Designing a minibinder against bacteriohemerythrin

The target was bacteriohemerythrin from Desulfocapsaceae.

Target sequence: MTELIWKQSYNTGIHEIDIQHRQLLDYVNQLDTARKLNSRTKVKNVIEGMADYTLSHFAFEEALMEQANYPFTGPHRHIHKTLIARVVTFSERFKAGEDIADEFHALLRRWLINHIQRDDAAYVKPVRAHLRAIEQEKASSMEKKDPSSWLSRVAKKFFGG

Starting binder sequence: MSREWLRKQAERILRMAAIIYRQYRREENGGGSPNPRRSPSVLTILYILFAKALKLLERIRRA

Predicted structure:
């Protein structure tokens, strides 16, 4: 059985991170499905979507760690760069015609869970503490303001909606 | 750190902010009222991402 099933022990308690980790797990399972179907088109689409999402997810994690002044942000960023380099190499081998889906799936399956449970778990406590401190500060100053109105104005400014 | 790298990082940050905002809207619409325990966290998260994106764009302008 190669399908990854989400376990409660993978949850960091940071809602947005947990959603993003579930999406990454879903990409690993999509790659598993695509490789078993022997569809190069499906493998290509999964690799491209996964690479884009991974880059944005890493940028998000690094932004949170920076904001919290997490002392090991640098080493963690290096771990991200190392995986990205491997993903790029797999993508290049795939474009050259090589059959890489089994090898890439095995790597991602092992790497994702280990990264969540070791590297990401290490930043959770300081990042959550920082987020709570910001929320307490904002609750004190925003007692007279509607949070959903603020969110709507920010969304309109950046997304037009 | 090149202008292109900074621009790509800002795009990645804003793309994730959009994903988070759309997920927040789905949860708000599907559940009726916003989840009180989640709502302050979403605002804080989006604030951090927009502040980061603005810093990256400002560095591009000065570079």
């Amino acid at each position: 059985m190669t399908e990854l099933i989400w376990k409660q022990s993978y949850n960091t308690g940071i809602h947005e991170i947990d959603i993003q980790h579930r999406q990454l797990l879903d990409y690993v399972n999509q790659l598993d499905t695509a490789r078993k179907l022997n569809s190069r088109t499906k493998v290509k689409n999964v690799i491209e979507g996964m690479a884009d999402y991974t880059l944005s997810h890493f940028a998000f994690e690094e932004a949170l760690m920076e904001q919290a002044n997490y002392p090991f942000t640098g080493p963690h960023r290096h771990i991200h760069k190392t995986l990205i380099a491997r993903v790029v190499t797999f993508s290049e081998r795939f474009k050259a015609g090589e059959d890489i889906a089994d090898e890439f799936h095995a790597l991602l399956r092992r790497w994702l869970i280990n990264h969540i449970q070791r590297d990401d778990a290490a930043y959770v406590k300081p990042v959550r503490a920082h987020l709570r401190a910001i929320e307490q500060e904002k609750a004190s100053s925003m007692e007279k303001k509607d949070p959903s109105s603020w969110l709507s104005r920010v969304a309109k400014k950046f997304f037009g909606g | 750190m090149s202008r292109e790298w900074l621009r790509k990082q800002a795009e990645r940050i804003l793309r994730m902010a959009a994903i988070i905002y759309r997920q927040y809207r789905r949860e708000e619409n599907g559940g009726g009222s916003p989840n009180p325990r989640r709502s302050p966290s979403v605002l804080t998260i989006l604030y951090i991402l927009f502040a980061k994106a603005l810093k990256l764009l400002e560095r591009i302008r000065r570079a």

All structures here were predicted, and the effect of each edit was inferred from those predictions rather than measured.

Mutant 1. The edit was Tyr21 to Phe, in the binder's first helix, where the tyrosine lay against the target's Leu151 and Ala155. Computed binding stayed about level, and the starting sequence remained the working design. Phe21 made no consistent contact, and the binder's Ala18 and Tyr24 lost their contacts too, which suggested that this patch contributed little.

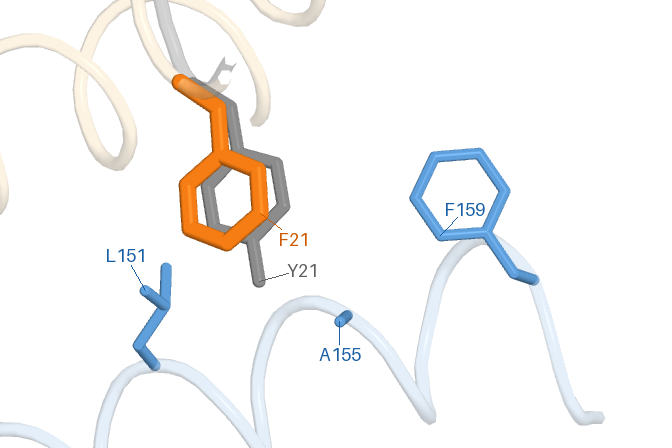
Tyr21 to Phe near target Leu151, Ala155 and Phe159, with the old side chain gray, the new one orange and target residues blue. Only one of the repeated predictions is pictured each time, with dashes for its possible hydrogen bonds; the text follows the consensus of the predictions, so the two can differ.

Mutant 2. Ile20 to Glu, in the first helix, was paired with Arg38 to Leu, in the second. Ile20 had rested on the target's Glu16 and Phe60, and Arg38 on its His15. The pair made binding far less likely, by the model, and was dropped. No reliable complex emerged. A carboxylate between an aromatic ring and another acid was a plausible cause, though neither edit was tested alone.

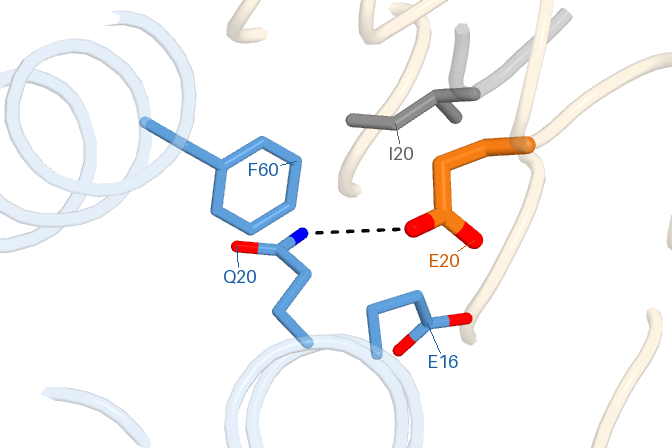
Ile20 to Glu, with target Glu16, Gln20 and Phe60.

Mutant 3. This combined Met16 to His with Tyr21 to Ile. The methionine, in the first helix, reached among the target's Gln20, Tyr53, Ser56, His57 and Phe60, while the tyrosine touched Leu151 and Ala155. Computed binding fell sharply, and both edits were discarded. The model could not place the binder with confidence. A rigid, polar histidine may have fitted poorly where a flexible methionine had been, but Ile21 could have contributed.

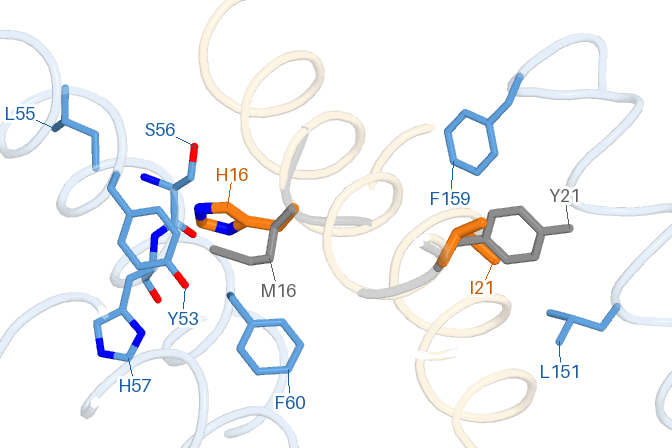
Met16 to His and Tyr21 to Ile, overlaid on the working design's pose, with target residues including Tyr53, His57, Phe60 and Leu151.

Mutant 4. The edits were Tyr24 to Val in the first helix, and Thr44 to Tyr and Leu49 to Asn in the second. The old residues had touched the target's Leu151, Ile134 and Phe60, respectively. By the model, this mutant was much less likely to bind, and it was set aside. Its placement was uncertain. Asn49 may have deprived Phe60 of a hydrophobic partner, or the bulky Tyr44 may have crowded Ile134.

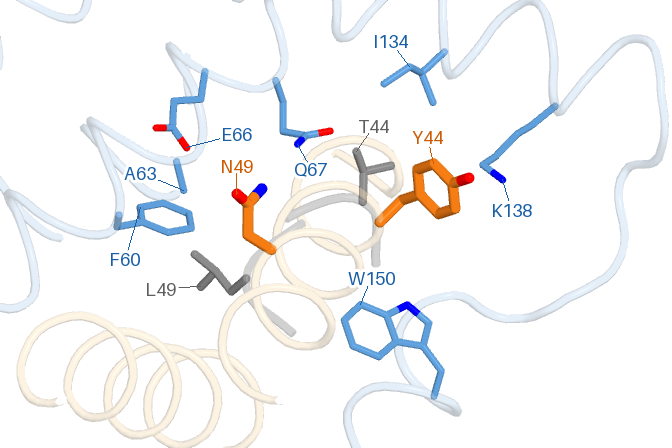
Thr44 to Tyr and Leu49 to Asn, with target residues including Phe60 and Ile134.

Mutant 5. Arg12 to Thr, Arg38 to Lys and Leu49 to Met were made together. On the target, Arg12 of the first helix had leaned on Leu55 and Ser56, Arg38 on His15, and Leu49 on Phe60. A steep drop in computed binding followed, so the working design stood. There was no dependable structure to explain it. Thr12 shortened a contacting side chain and Met49 reshaped one beside Phe60, and either might have mattered.

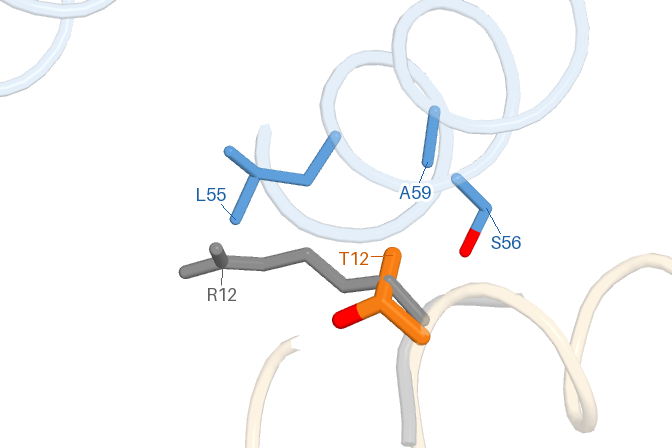
Arg12 to Thr, with target Leu55, Ser56 and Ala59.

Mutant 6. Leu14 to Arg came with Ile45 to Val. Leu14, in the first helix, had met the target's Phe158, and Ile45, in the second, sat among its Glu16, Phe60 and Leu131. Computed binding went far down, and neither edit was kept. The model found no convincing arrangement. Arginine brought charge to a hydrophobic contact, while valine may have left a gap beside Phe60; the effects could not be separated.

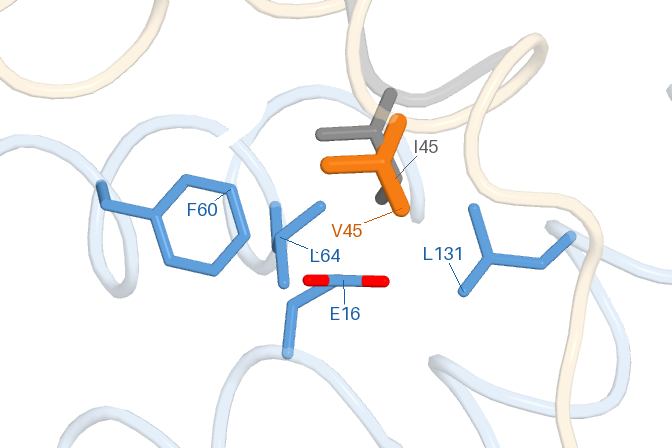
Ile45 to Val, with target Glu16, Phe60, Leu64 and Leu131.

Mutant 7. The only edit was Met16 to Asp, at the position surrounded by the target's Gln20, Tyr53, Ser56, His57 and Phe60. It left the binder far less likely to bind, by the model, and was rejected. Although no trustworthy complex was available, the loss belonged to this position. Aspartate is short and costly to strip of water, so the pocket probably needed a long, nonpolar side chain, a reading that also fitted mutant 3.

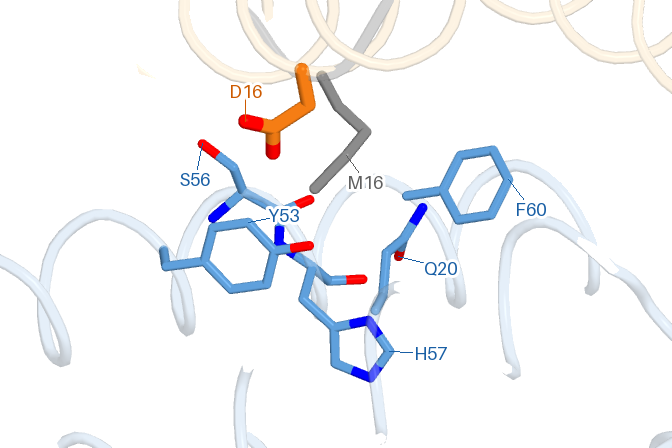
Met16 to Asp, overlaid on the working design's pose, with target Gln20, Tyr53, Ser56, His57 and Phe60.

Mutant 8. Gln9 to Val altered a residue early in the first helix that only grazed the target's Ala59. Computed binding went down, and the glutamine stayed. Val9 had no lasting contact. The binder's Arg12 and Arg15 gained contacts with the target's Asp52, but its Gln23 and Ile48 lost the target's Ile19 and Leu64. Valine suits helices less well than glutamine and may have shifted the fit.

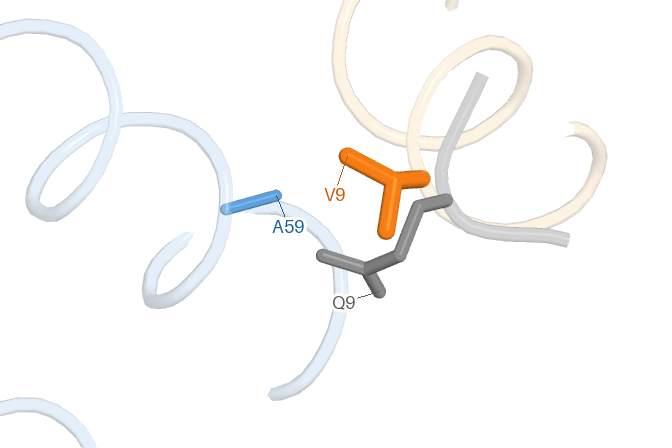
Gln9 to Val, with target Ala59.

Mutant 9. Ser41 to Glu changed a residue near the start of the second helix, where the serine had a backbone hydrogen bond with the target's Glu135. Computed binding went up, and this mutant became the working design. Glu41 formed a salt bridge with the target's Arg132, and the binder's Leu14 gained the target's Phe159 while its Leu43 lost Trp150. The longer, charged side chain probably helped by reaching polar partners that serine could not.

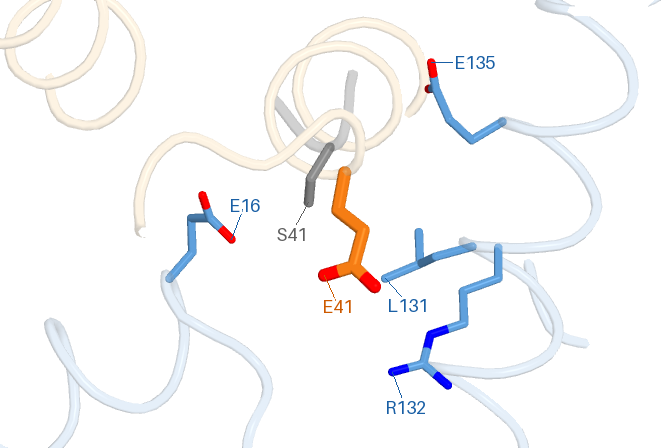
Ser41 to Glu, with target Glu16, Leu131, Arg132 and Glu135.

Mutant 10. Arg12 to Trp was joined by Leu54 to Glu, late in the second helix. Arg12 had touched the target's Leu55 and Ser56, and Leu54 its Phe158. The model rated binding about as likely as before, so the edits were not adopted. Trp12 retained only Leu55, while Glu54 stayed against Phe158 and added a salt bridge to the target's Lys157. Gains and losses may have cancelled, or both positions may have been tolerant.

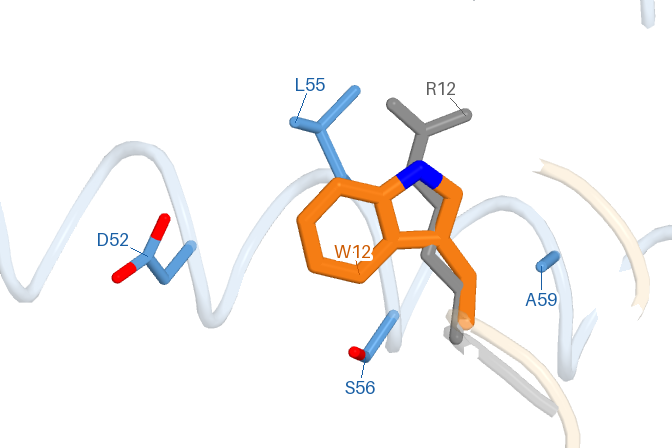
Arg12 to Trp, with target Asp52, Leu55, Ser56 and Ala59.

Mutant 11. Ile13 to Lys and Ile19 to Leu both fell in the first helix. Ile13 had sat on the target's Ala59, whereas Ile19 just brushed its Tyr53. Computed binding dropped a long way, and the pair was abandoned. Lys13 only skimmed the target's Ala63, Leu19 had no stable partner, and the binder's Met16 lost the target's Tyr53 and His57. A charge on the small nonpolar alanine patch may have unseated the helix, though Leu19 was not ruled out.

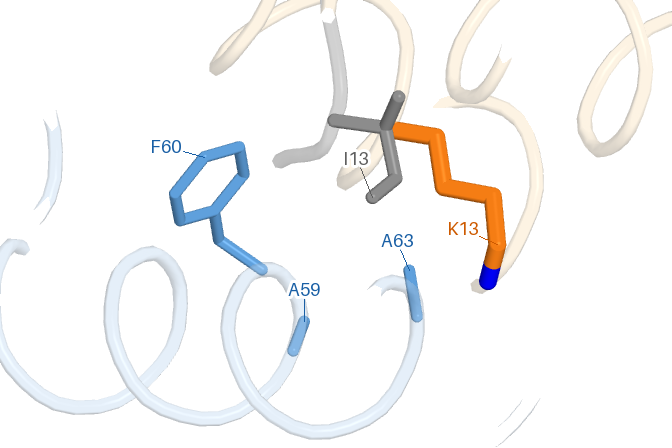
Ile13 to Lys, with target Ala59, Phe60 and Ala63.

Mutant 12. This mutant carried Arg12 to Gln, Arg15 to Lys and Lys52 to Glu. Arg12 had lain on the target's Leu55 and Ser56, Arg15 had glanced off Asp52 and Ser56, and Lys52, in the second helix, had formed a salt bridge with Glu66. The binder became more likely to bind, by the model, and all three edits entered the working design. Gln12 kept the old contacts and hydrogen-bonded to the side chain and backbone of Ser56, while Lys15 paired with Asp52. Glu52 lay against the target's Ala63, Glu66 and Gln67, hydrogen-bonding to the last. The binder's Trp5 also reached the target's Arg77, and its Gln9 bonded to Glu62. Together these polar contacts apparently outweighed the like charges at Glu66.

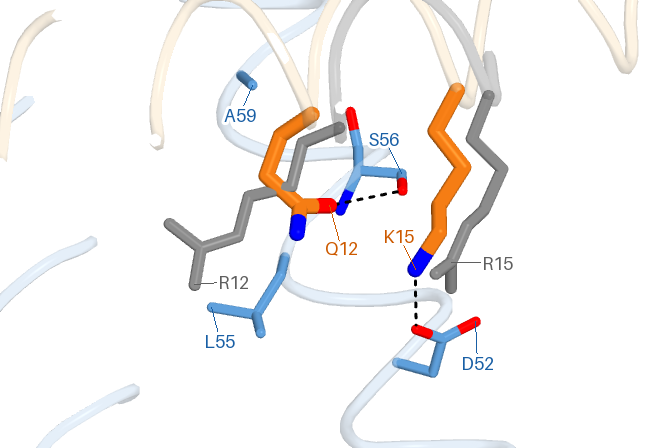
Arg12 to Gln and Arg15 to Lys, with target Asp52, Leu55, Ser56 and Ala59.

Mutant 13. Tyr24 to Leu accompanied Pro40 to Tyr. Tyr24 had touched the target's Leu151, and Pro40, near the start of the second helix, its Glu135. Computed binding hardly moved, and the working design was retained. Leu24 made no persistent contact, while Tyr40 settled against the target's Met142 and Pro147. The mutant seemed to trade one peripheral hydrophobic contact for another.

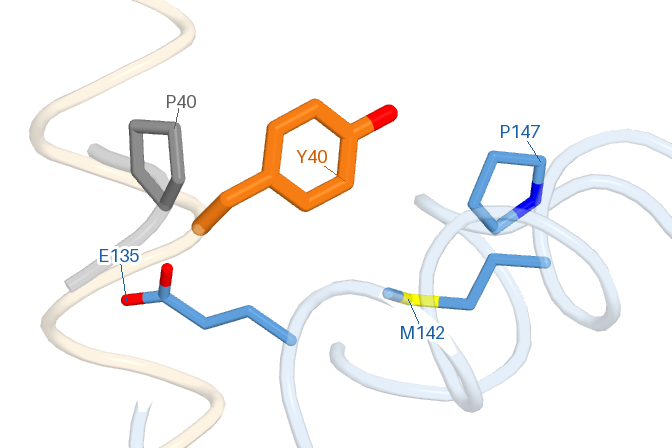
Pro40 to Tyr, with target Glu135, Met142 and Pro147.

Mutant 14. The edits were Ala18 to Ile, in the first helix, and Glu52 to Thr. Ala18 had touched the target's Phe159, and Glu52 its Ala63, Glu66 and Gln67. By the model, binding became less likely, so neither was carried forward. Ile18 still met Phe159, and Thr52 kept Ala63 and the hydrogen bond to Gln67. Any relief from removing the acid beside Glu66 was perhaps outweighed by threonine's shorter reach, or by placing branched residues in both helices.

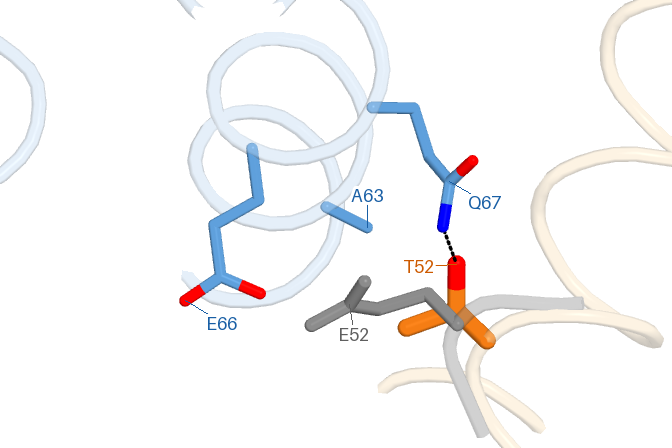
Glu52 to Thr, with target Ala63, Glu66 and Gln67.

Mutant 15. Gln12 to Glu put a charge on the residue that touched the target's Leu55 and hydrogen-bonded to its Ser56. Computed binding was essentially unchanged, and Gln12 stayed. Glu12 preserved the Leu55 contact and the bonds to Ser56, although it lay near the target's acidic Asp52. The similar shape and bonding probably counted for more than the charge.

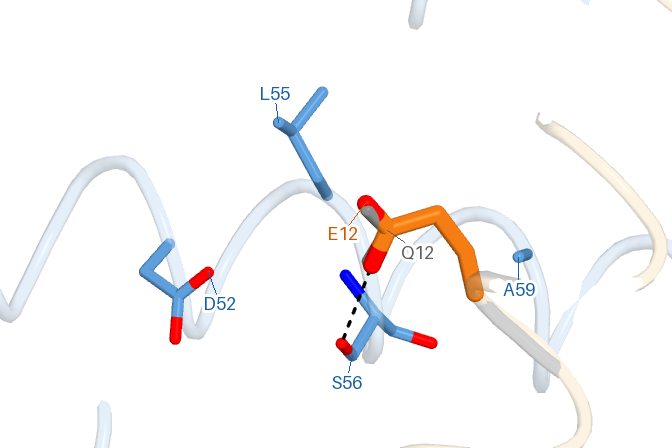
Gln12 to Glu, with target Asp52, Leu55, Ser56 and Ala59.

Mutant 16. Arg38 to Lys was now tested alone. In the working design, the arginine lay against the target's His15, hydrogen-bonded to it and formed a salt bridge with Glu16. The edit made no appreciable difference to computed binding and was not taken up. Lys38 held no regular contact, so the arginine's bonds seemed dispensable. By inference, the loss in mutant 5 owed more to Thr12 or Met49.

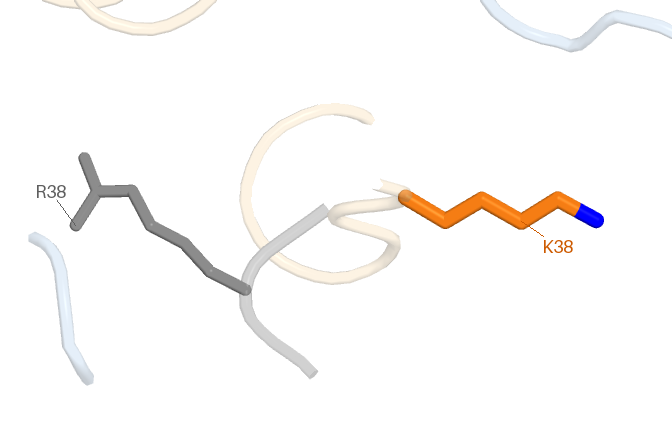
Arg38 to Lys, with the old binder overlaid on the new pose and no target residue near enough to draw.

Mutant 17. Gln23 to Arg, in the first helix, was combined with Pro40 to Arg. Gln23 by then had no consistent contact, and Pro40 rested on the target's Glu135. Computed binding rose, and the working design took both edits. Arg23 formed a salt bridge with the target's Glu16 and lay along its Ile19, whereas Arg40 only brushed Glu135. The binder's Ile48 gained the target's His130, while its Lys15 lost the bridge to Asp52 and its Leu54 left Phe158. The contacts pointed to Arg23, though both arginines brought positive charge near target acids.

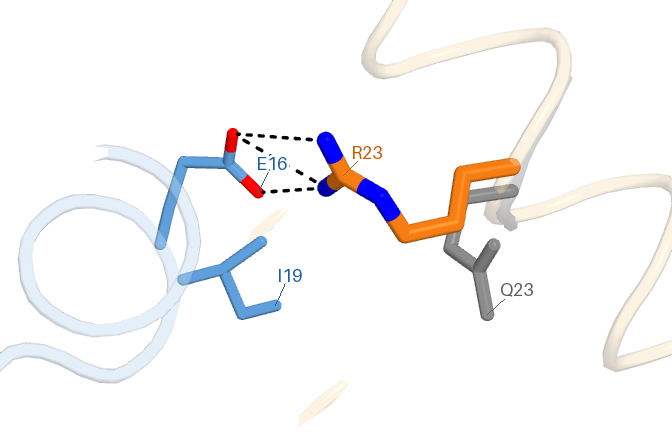
Gln23 to Arg, with target Glu16 and Ile19.

Mutant 18. Ile19 to Arg was made with Ile48 to Val and Ala51 to Lys, the latter two in the second helix. Ile48 had nestled among the target's Leu64, Gln67 and His130, while Ile19 and Ala51 lightly touched Tyr53 and Gln67, respectively. The model judged binding far less likely, and the edits were dropped. It gave no credible complex. Val48 may have underfilled its site, or the long, charged Arg19 and Lys51 may have crowded the interface.

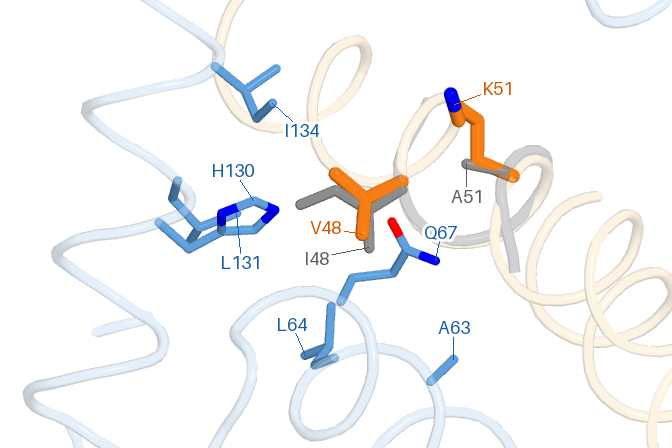
Ile48 to Val and Ala51 to Lys, overlaid on the working design's pose, with target residues including Leu64, Gln67 and His130.

The best design was mutant 17, which carried Arg12 to Gln, Arg15 to Lys, Gln23 to Arg, Pro40 to Arg, Ser41 to Glu and Lys52 to Glu. Its computed binding was far above that of the start, and its interface was confidently predicted. Its Glu41 lay against the target's Ile14 and His15 and hydrogen-bonded to the backbone of His15 and Glu16, so the Arg132 bridge seen earlier was probably not the only benefit of that edit.

Final binder sequence: MSREWLRKQAEQILKMAAIIYRRYRREENGGGSPNPRRSREVLTILYILFAEALKLLERIRRA

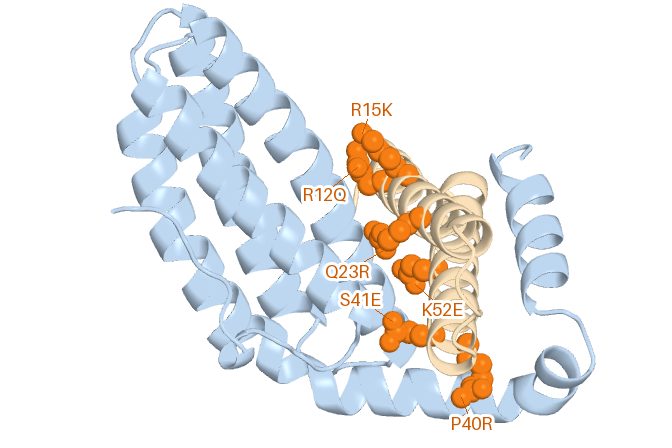
The final complex, with the target pale blue, the binder pale orange and side chains that differ from the start as orange spheres.

Overall, the predictions favored a conserved hydrophobic core around the target's Phe60, supplied by the binder's Met16, Ile20, Ile45 and Leu49. Beside it, the binder's Ile13 covered the target's Ala59 and Ala63, and its Ile48 covered Leu64. Every mutant that altered one of these binder positions lost heavily in computed binding, although only Met16 was tested alone. The binder's Phe50 covered the target's Val154, Phe158 and Phe159 and was never varied.

Around that core, the predictions favored long polar side chains on the binder: glutamate at 41, glutamine or glutamate at 12 for the target's Ser56, arginine at 23 for its Glu16, and glutamate at 52 for its Gln67. The edits at 23 and 52, like Gln12, were supported only in combination. Binder positions 21, 24, 38, 40 and 54 tolerated some substitution. The changes to avoid, by the model, were charged, polar or shorter residues in the core, above all at Met16, and valine at position 9.